Substitutions in a nanobody against a YcfA family protein

Target, a bacterial YcfA family protein: MTVVTGKALARALEKRGWSLLRISGSHHIYGKAGSIVRLSIPIHGSKPLKQGLARHLLKLADIDQEDI

Starting nanobody, numbered sequentially: QVQLVETGGGLVQPGGSLRLSCTASGFTFLFGWMHWVRQAPGKGLEWLSSISSYGYYTSYADSVKGRFTISRDNAKNTLYLQMNSLQPDDTAVYFCARTQFRGIGYERAYWGQGTQVTVSS

Predicted complex (target, then binder):
């Protein structure tokens, strides 16, 4: 699995119509109109997300990693 | 208390450039997408451009693509529109707007008062 940073995921979400709703600590909370789903993304500069967390968030957002 | 105030409009010659600014207050600027919309005399509203919260995504109407550039400075709570190669049919009142949702529906959009841009020889 290639490296996915919190910034890269946030960028991918914004390109797909997701909105930043709030920030709690390092966690950027994204939502999308018409859905109660919320994605909590830890963003620490260019630090990669842990692989399991990255895979989980990408699945919830319905994003192929290759499209990041 | 939400306010959006556009500035930078004016009279320019065809082929000229202007930079519009939209200064925001009364809400957390970072949270929400920002937009530019214009209304030409006797016409309806025309969406021009949108920018996401961090600016990672921008989009443009075909009529302005390549000539206009949207940007935002979240530290200054300010949205910008750089307009190049202006034509007479770009003459309009230009508005900035903000959208955000709560739950699964959108809150109503917030609009500025508009700034007049006139392109004429």
């Amino acid at each position: 699995m290639t490296v996915v940073t919190g910034k890269a995921l946030a960028r991918a979400l914004e390109k797909r119509g997701w909105s930043l709703l709030r920030i709690s600590g390092s966690h950027h909370i994204y939502g999308k109109a018409g859905s109660i789903v919320r994605l909590s993304i830890p963003i620490h500069g260019s630090k990669p997300l842990k692989q399991g967390l990255a895979r989980h968030l990408l699945k919830l957002a319905d994003i192929d990693q290759e499209d990041i | 208390q939400v306010q959006l105030v556009e500035t930078g409009g004016g009279l320019v010659q065809p082929g000229g450039s202007l930079r519009l600014s939209c200064t925001a207050s009364g809400f957390t600027f970072l949270f929400g997408w920002m937009h530019w919309v214009r209304q030409a005399p006797g016409k309806g509203l025309e969406w021009l451009s949108s920018i996401s919260s961090y600016g990672y995504y921008t989009s443009y109407a075909d009529s302005v693509k390549g000539r206009f550039t949207i940007s935002r400075d979240n530290a200054k709570n300010t949205l910008y529109l750089q307009m190049n190669s202006l034509q007479p049919d770009d003459t309009a009142v230009y508005f900035c707007a903000r959208t955000q949702f709560r739950g699964i529906g959108y809150e109503r959009a917030y609009w500025g008062q508009g700034t007049q841009v006139t392109v004429s020889s």

All structures and binding changes described here were computed, not measured.

The first design combined W33->Q, S53->I and Q100->W, and was predicted to bind far worse than the starting baseline. Binder W33 had rested on target G17 and S19, hydrogen bonding to S19 and the W18 backbone, while binder S53 and Q100 only grazed the target. The variant could not be placed reliably, so lost ring packing could not be separated from possible crowding.

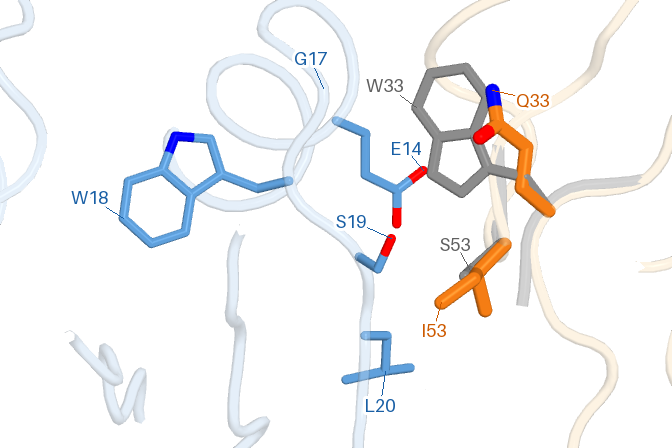
W33->Q and S53->I overlaid on the baseline pose near target E14 and G17 to L20, with old side chains gray, new ones orange and target residues blue. The close-ups each come from a single predicted structure, whose polar contacts are dashed; the text goes by what most predictions agree on, which may be fewer bonds.

Next came Y56->D, which worsened predicted binding. The binder's tyrosine had covered A10, R11 and E14 on a target helix. No dependable structure emerged, but aspartate presumably offered too little surface to replace the ring.

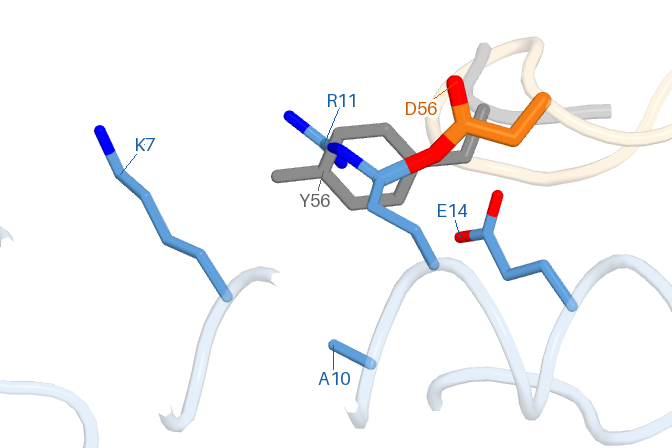
Y56->D beside target K7, A10, R11 and E14.

For L30->H, Y56->N and I104->V together, the prediction was sharply reduced binding. Binder L30 had touched target L20, binder Y56 the helix, and binder I104 the target loop residues G34 and I36. Each replacement was smaller or more polar, but the pose was uncertain and none could be blamed individually.

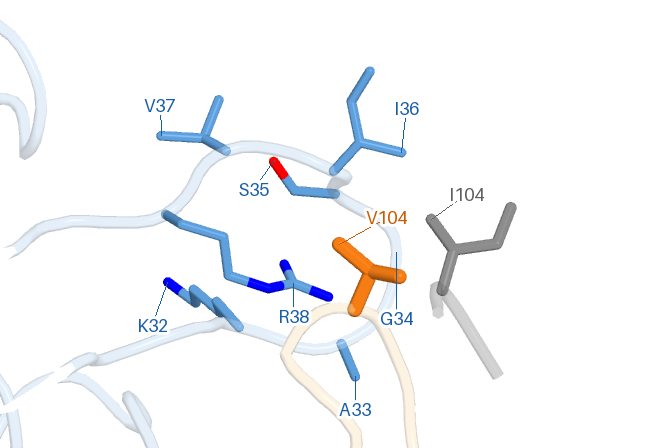
I104->V overlaid on the baseline pose, with target K32 to R38.

When S52->E was introduced, the computed verdict was severe impairment. The binder's small serine had hydrogen bonded to target E14. Although the variant had no reliable pose, a longer, negatively charged side chain would probably both crowd and repel that glutamate.

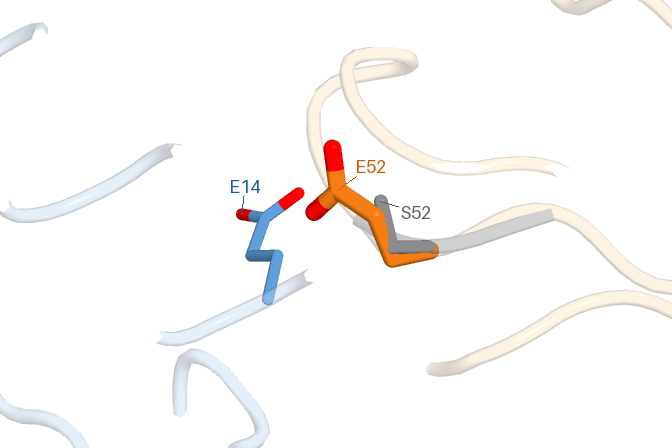
S52->E beside target E14.

The design with F31->W, S52->H and Y54->L was, by prediction, probably a much worse binder. Binder F31 had lain along target L20 to I23, binder S52 and Y54 had hydrogen bonded to target E14, and the tyrosine also to target H28. Leucine cannot form side-chain hydrogen bonds and the other replacements added bulk, but without a trustworthy structure the cause stayed open.

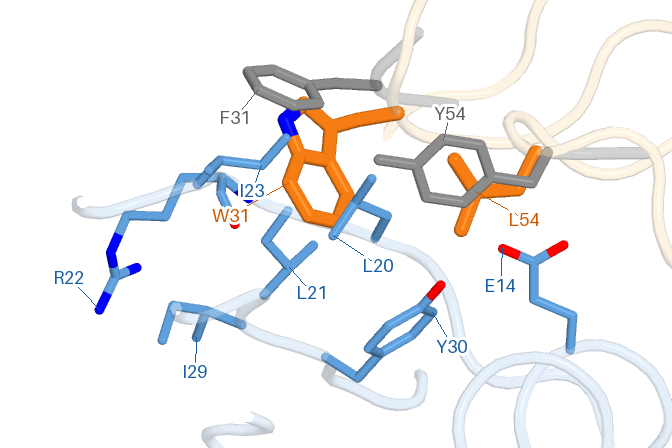
Y54->L and F31->W overlaid on the baseline pose, with target E14, L20 to I23, I29 and Y30.

Y56->L rendered the binder far less sticky in the model. Its placement was unclear, but the result suggested that hydrophobicity alone could not replace a flat ring against target A10, R11 and E14.

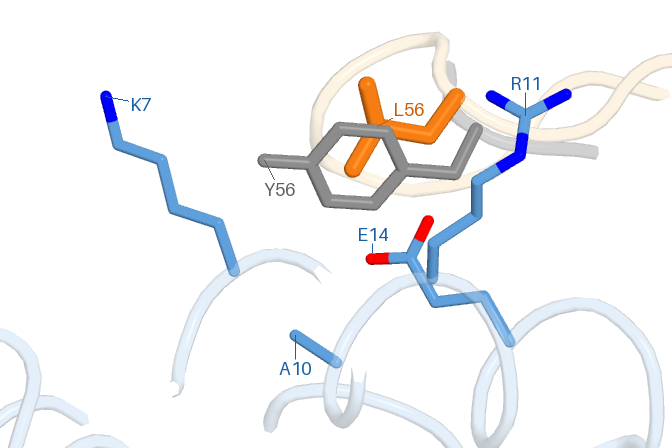
Y56->L beside target K7, A10, R11 and E14.

F31->T was worth a look, because it impaired predicted binding. Phenylalanine had spanned the target strand from L20 to I23, a stretch probably too long for threonine. No convincing pose was found, and the starting design remained the baseline.

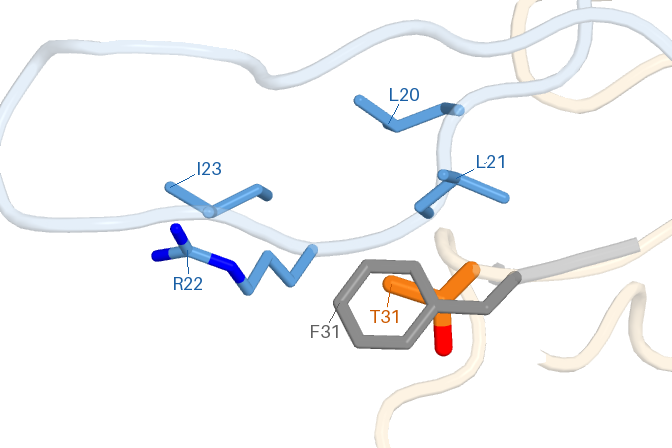
F31->T beside target L20 to I23.

The next design carried S53->N, which greatly improved predicted binding. Serine had only brushed target E14 and L20. Asparagine packed against target S19 and L20 and hydrogen bonded to the L20 backbone, while its own backbone bonded to target E14. The longer amide apparently reached a strand backbone that serine could not, outweighing the loss of the bond from binder W33 to target S19. This design became the baseline.

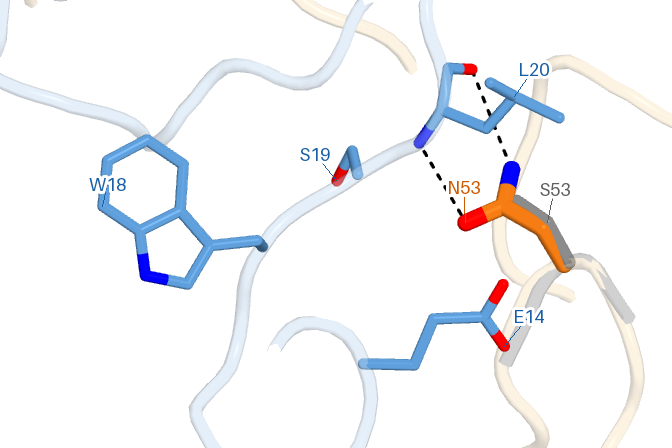
S53->N beside target E14, W18, S19 and L20.

For F31->L, the predicted call was reduced binding. Leucine kept contact with target L20, L21 and R22 but fell short of I23, and binder Y54 lost its packing against target L20. The ring's extra reach seemed to matter.

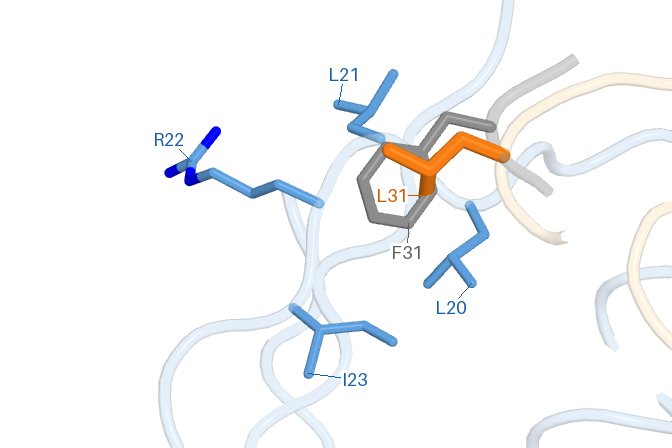
F31->L beside target L20 to I23.

With F31->Y introduced, the computed verdict was essentially no change. Tyrosine still lay against target L20 to R22 and traded packing on I23 for a hydrogen bond to its backbone, while binder F101 lost touch with target G31. Either ring appeared to suit this strand, and the baseline kept F31.

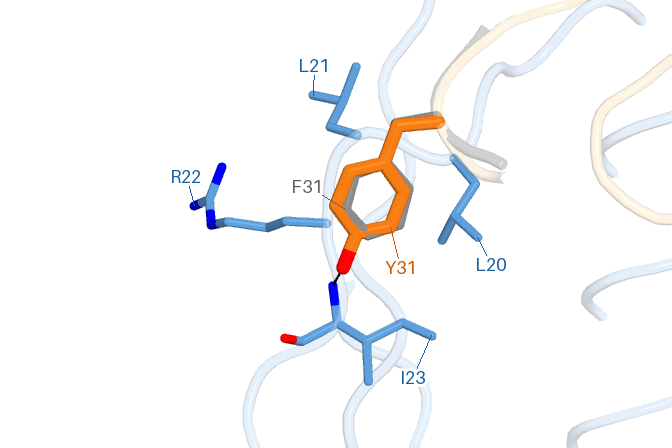
F31->Y beside target L20 to I23.

F31->G probably made a far worse binder, according to the model. It removed the whole side chain that had covered target L20 to I23, and left no well-defined complex. Glycine may also have loosened the binder's CDR1 loop.

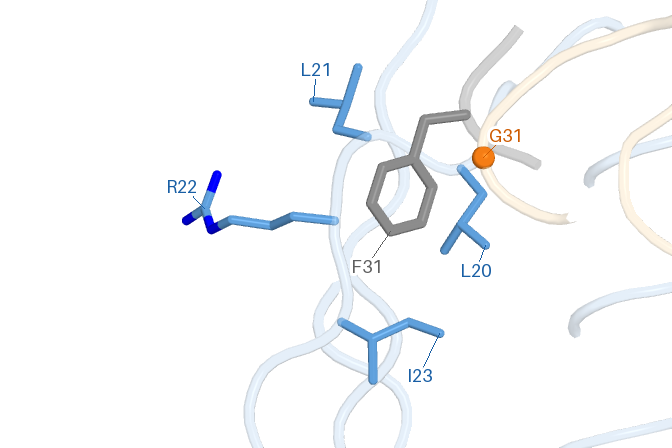
F31->G beside target L20 to I23.

Together, F31->L, N53->S and Y54->L lowered the binder's predicted stickiness. Binder L31 no longer reached target R22 or I23, and binder S53 and L54 merely packed on target L20, without the hydrogen bonds to target E14, L20 and H28. Other contacts shifted, including a new bond from the binder's Y56 backbone to target R11, but apparently did not compensate.

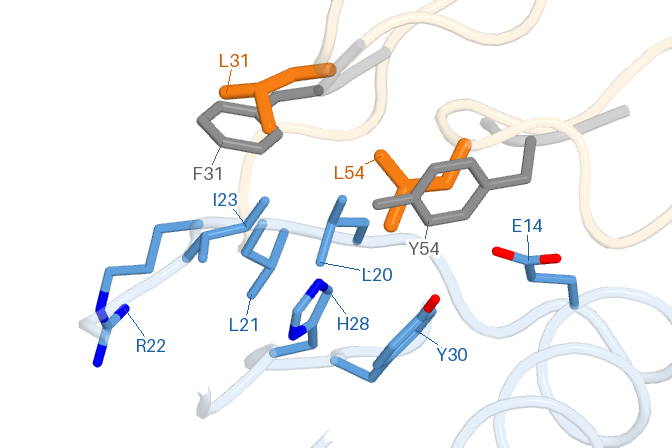
Y54->L and F31->L beside target E14, L20 to I23, H28 and Y30.

Y57->A was worth a look, because it improved predicted binding. The binder's tyrosine had leaned on target K15, whereas alanine only skimmed E14 and K15. The contacts did not explain the gain, though a smaller residue may have eased the fit against the helix. A57 joined N53 in the baseline.

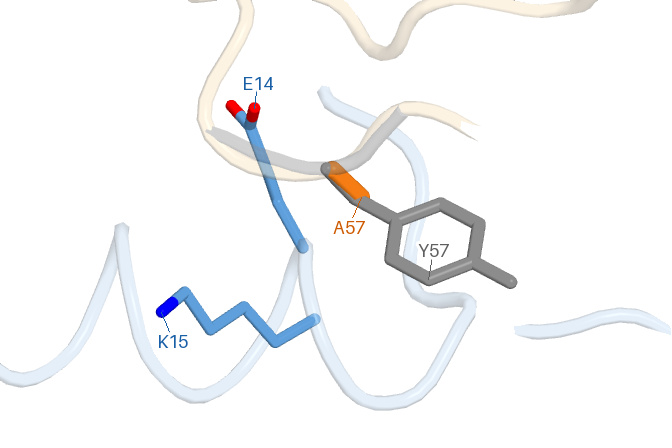
Y57->A beside target E14 and K15.

Then came Y56->I, which greatly worsened modelled binding. Isoleucine kept target R11 and E14 but touched K15 instead of A10, and binder Y54 lost both its packing and its hydrogen bond with target H28. As with leucine, an aliphatic side chain seemed a poor substitute for the ring, here unsettling a CDR2 neighbor too.

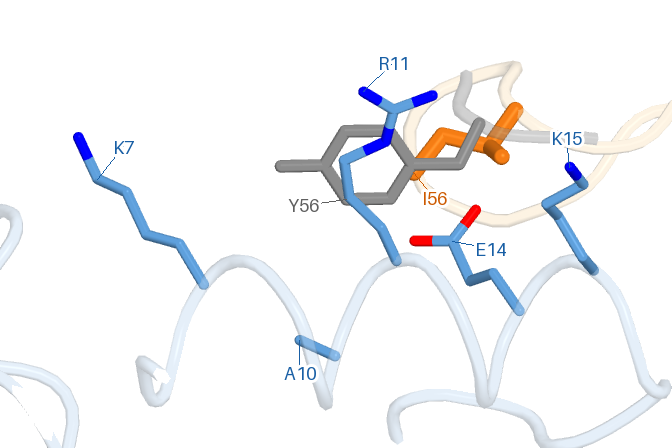
Y56->I beside target K7, A10, R11, E14 and K15.

For N53->Y, the prediction was much weaker binding. Asparagine had fitted against target L20 and bonded to its backbone. The variant could not be positioned with confidence, but tyrosine was probably too large to reproduce that geometry.

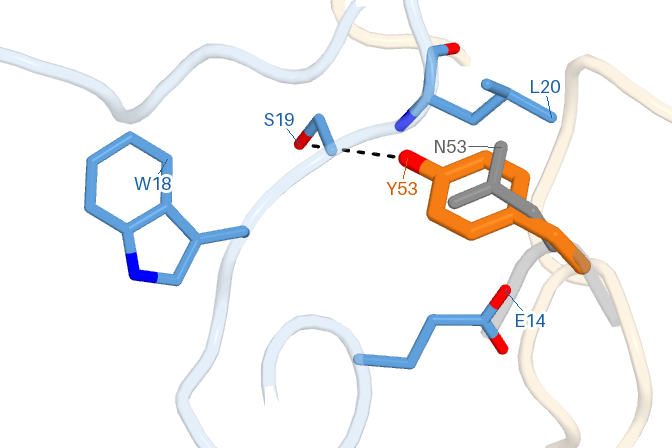
N53->Y beside target E14, W18, S19 and L20.

When Y56->W, F101->L and G105->F were introduced, the computed verdict was improvement. Binder W56 retained target A10, R11 and E14 and extended to K7, plausibly because its larger ring could cover more of the helix. Binder L101 kept target L21, G31, K32 and A33 and added S19. Binder F105 made no lasting contact, although neighboring Y106 now touched target A33. No substitution could be credited alone, and all three entered the baseline.

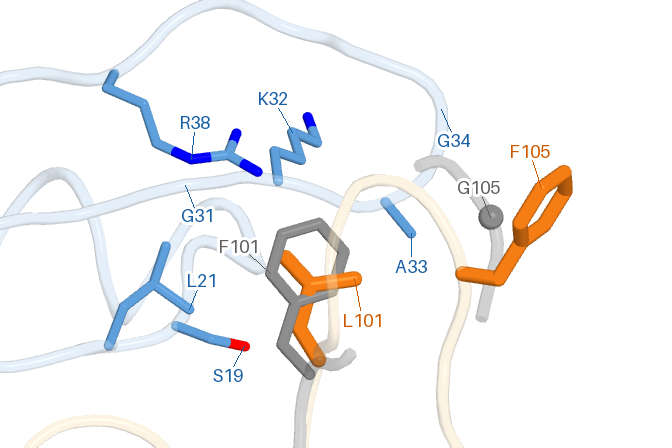
F101->L and G105->F with target S19, L21, G31 to G34 and R38.

L101->T was probably a neutral change, by prediction. Threonine kept only target S19 and A33, and binder G103 and I104 lost their backbone hydrogen bonds to target R38 and G34. In exchange, binder Q100 met target L21, while binder N53 packed on target S19 and the binder's R102 backbone bonded to it. These shifts seemed to cancel, and the baseline kept L101.

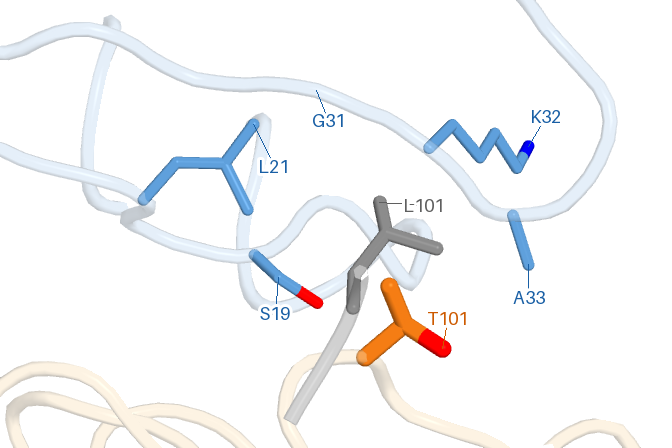
L101->T beside target S19, L21 and G31 to A33.

The best design carried S53->N, Y56->W, Y57->A, F101->L and G105->F, and was predicted to bind far better than the start, with a confidently modelled interface.

Its sequence: QVQLVETGGGLVQPGGSLRLSCTASGFTFLFGWMHWVRQAPGKGLEWLSSISNYGWATSYADSVKGRFTISRDNAKNTLYLQMNSLQPDDTAVYFCARTQLRGIFYERAYWGQGTQVTVSS

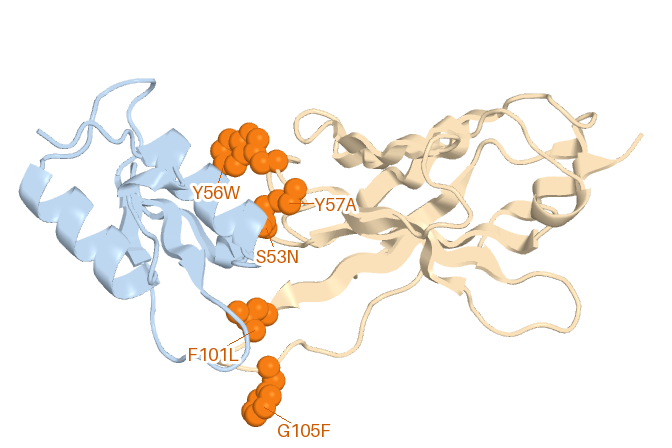
The whole final complex, with the target pale blue, the binder pale orange and side chains that differ from the start as orange spheres.

Overall, the predictions favored a binder whose CDR2 formed hydrogen bonds around target E14 and L20. That meant a small hydroxyl at binder S52 for target E14, an amide at binder N53 for the target L20 backbone, and binder Y54 against target H28, although that tyrosine was never varied alone. They also favored aromatic rings on either side: F or Y at binder position 31 along the target strand, and Y or W at binder position 56 on the helix, with a small alanine beside it at 57. CDR3, facing the target loop around A33, appeared more tolerant, accepting either L or T at binder position 101. The binder changes to avoid, on these predictions, were glutamate at 52, a bulky ring or a return to serine at 53, and any loss of the ring at 31 or 56.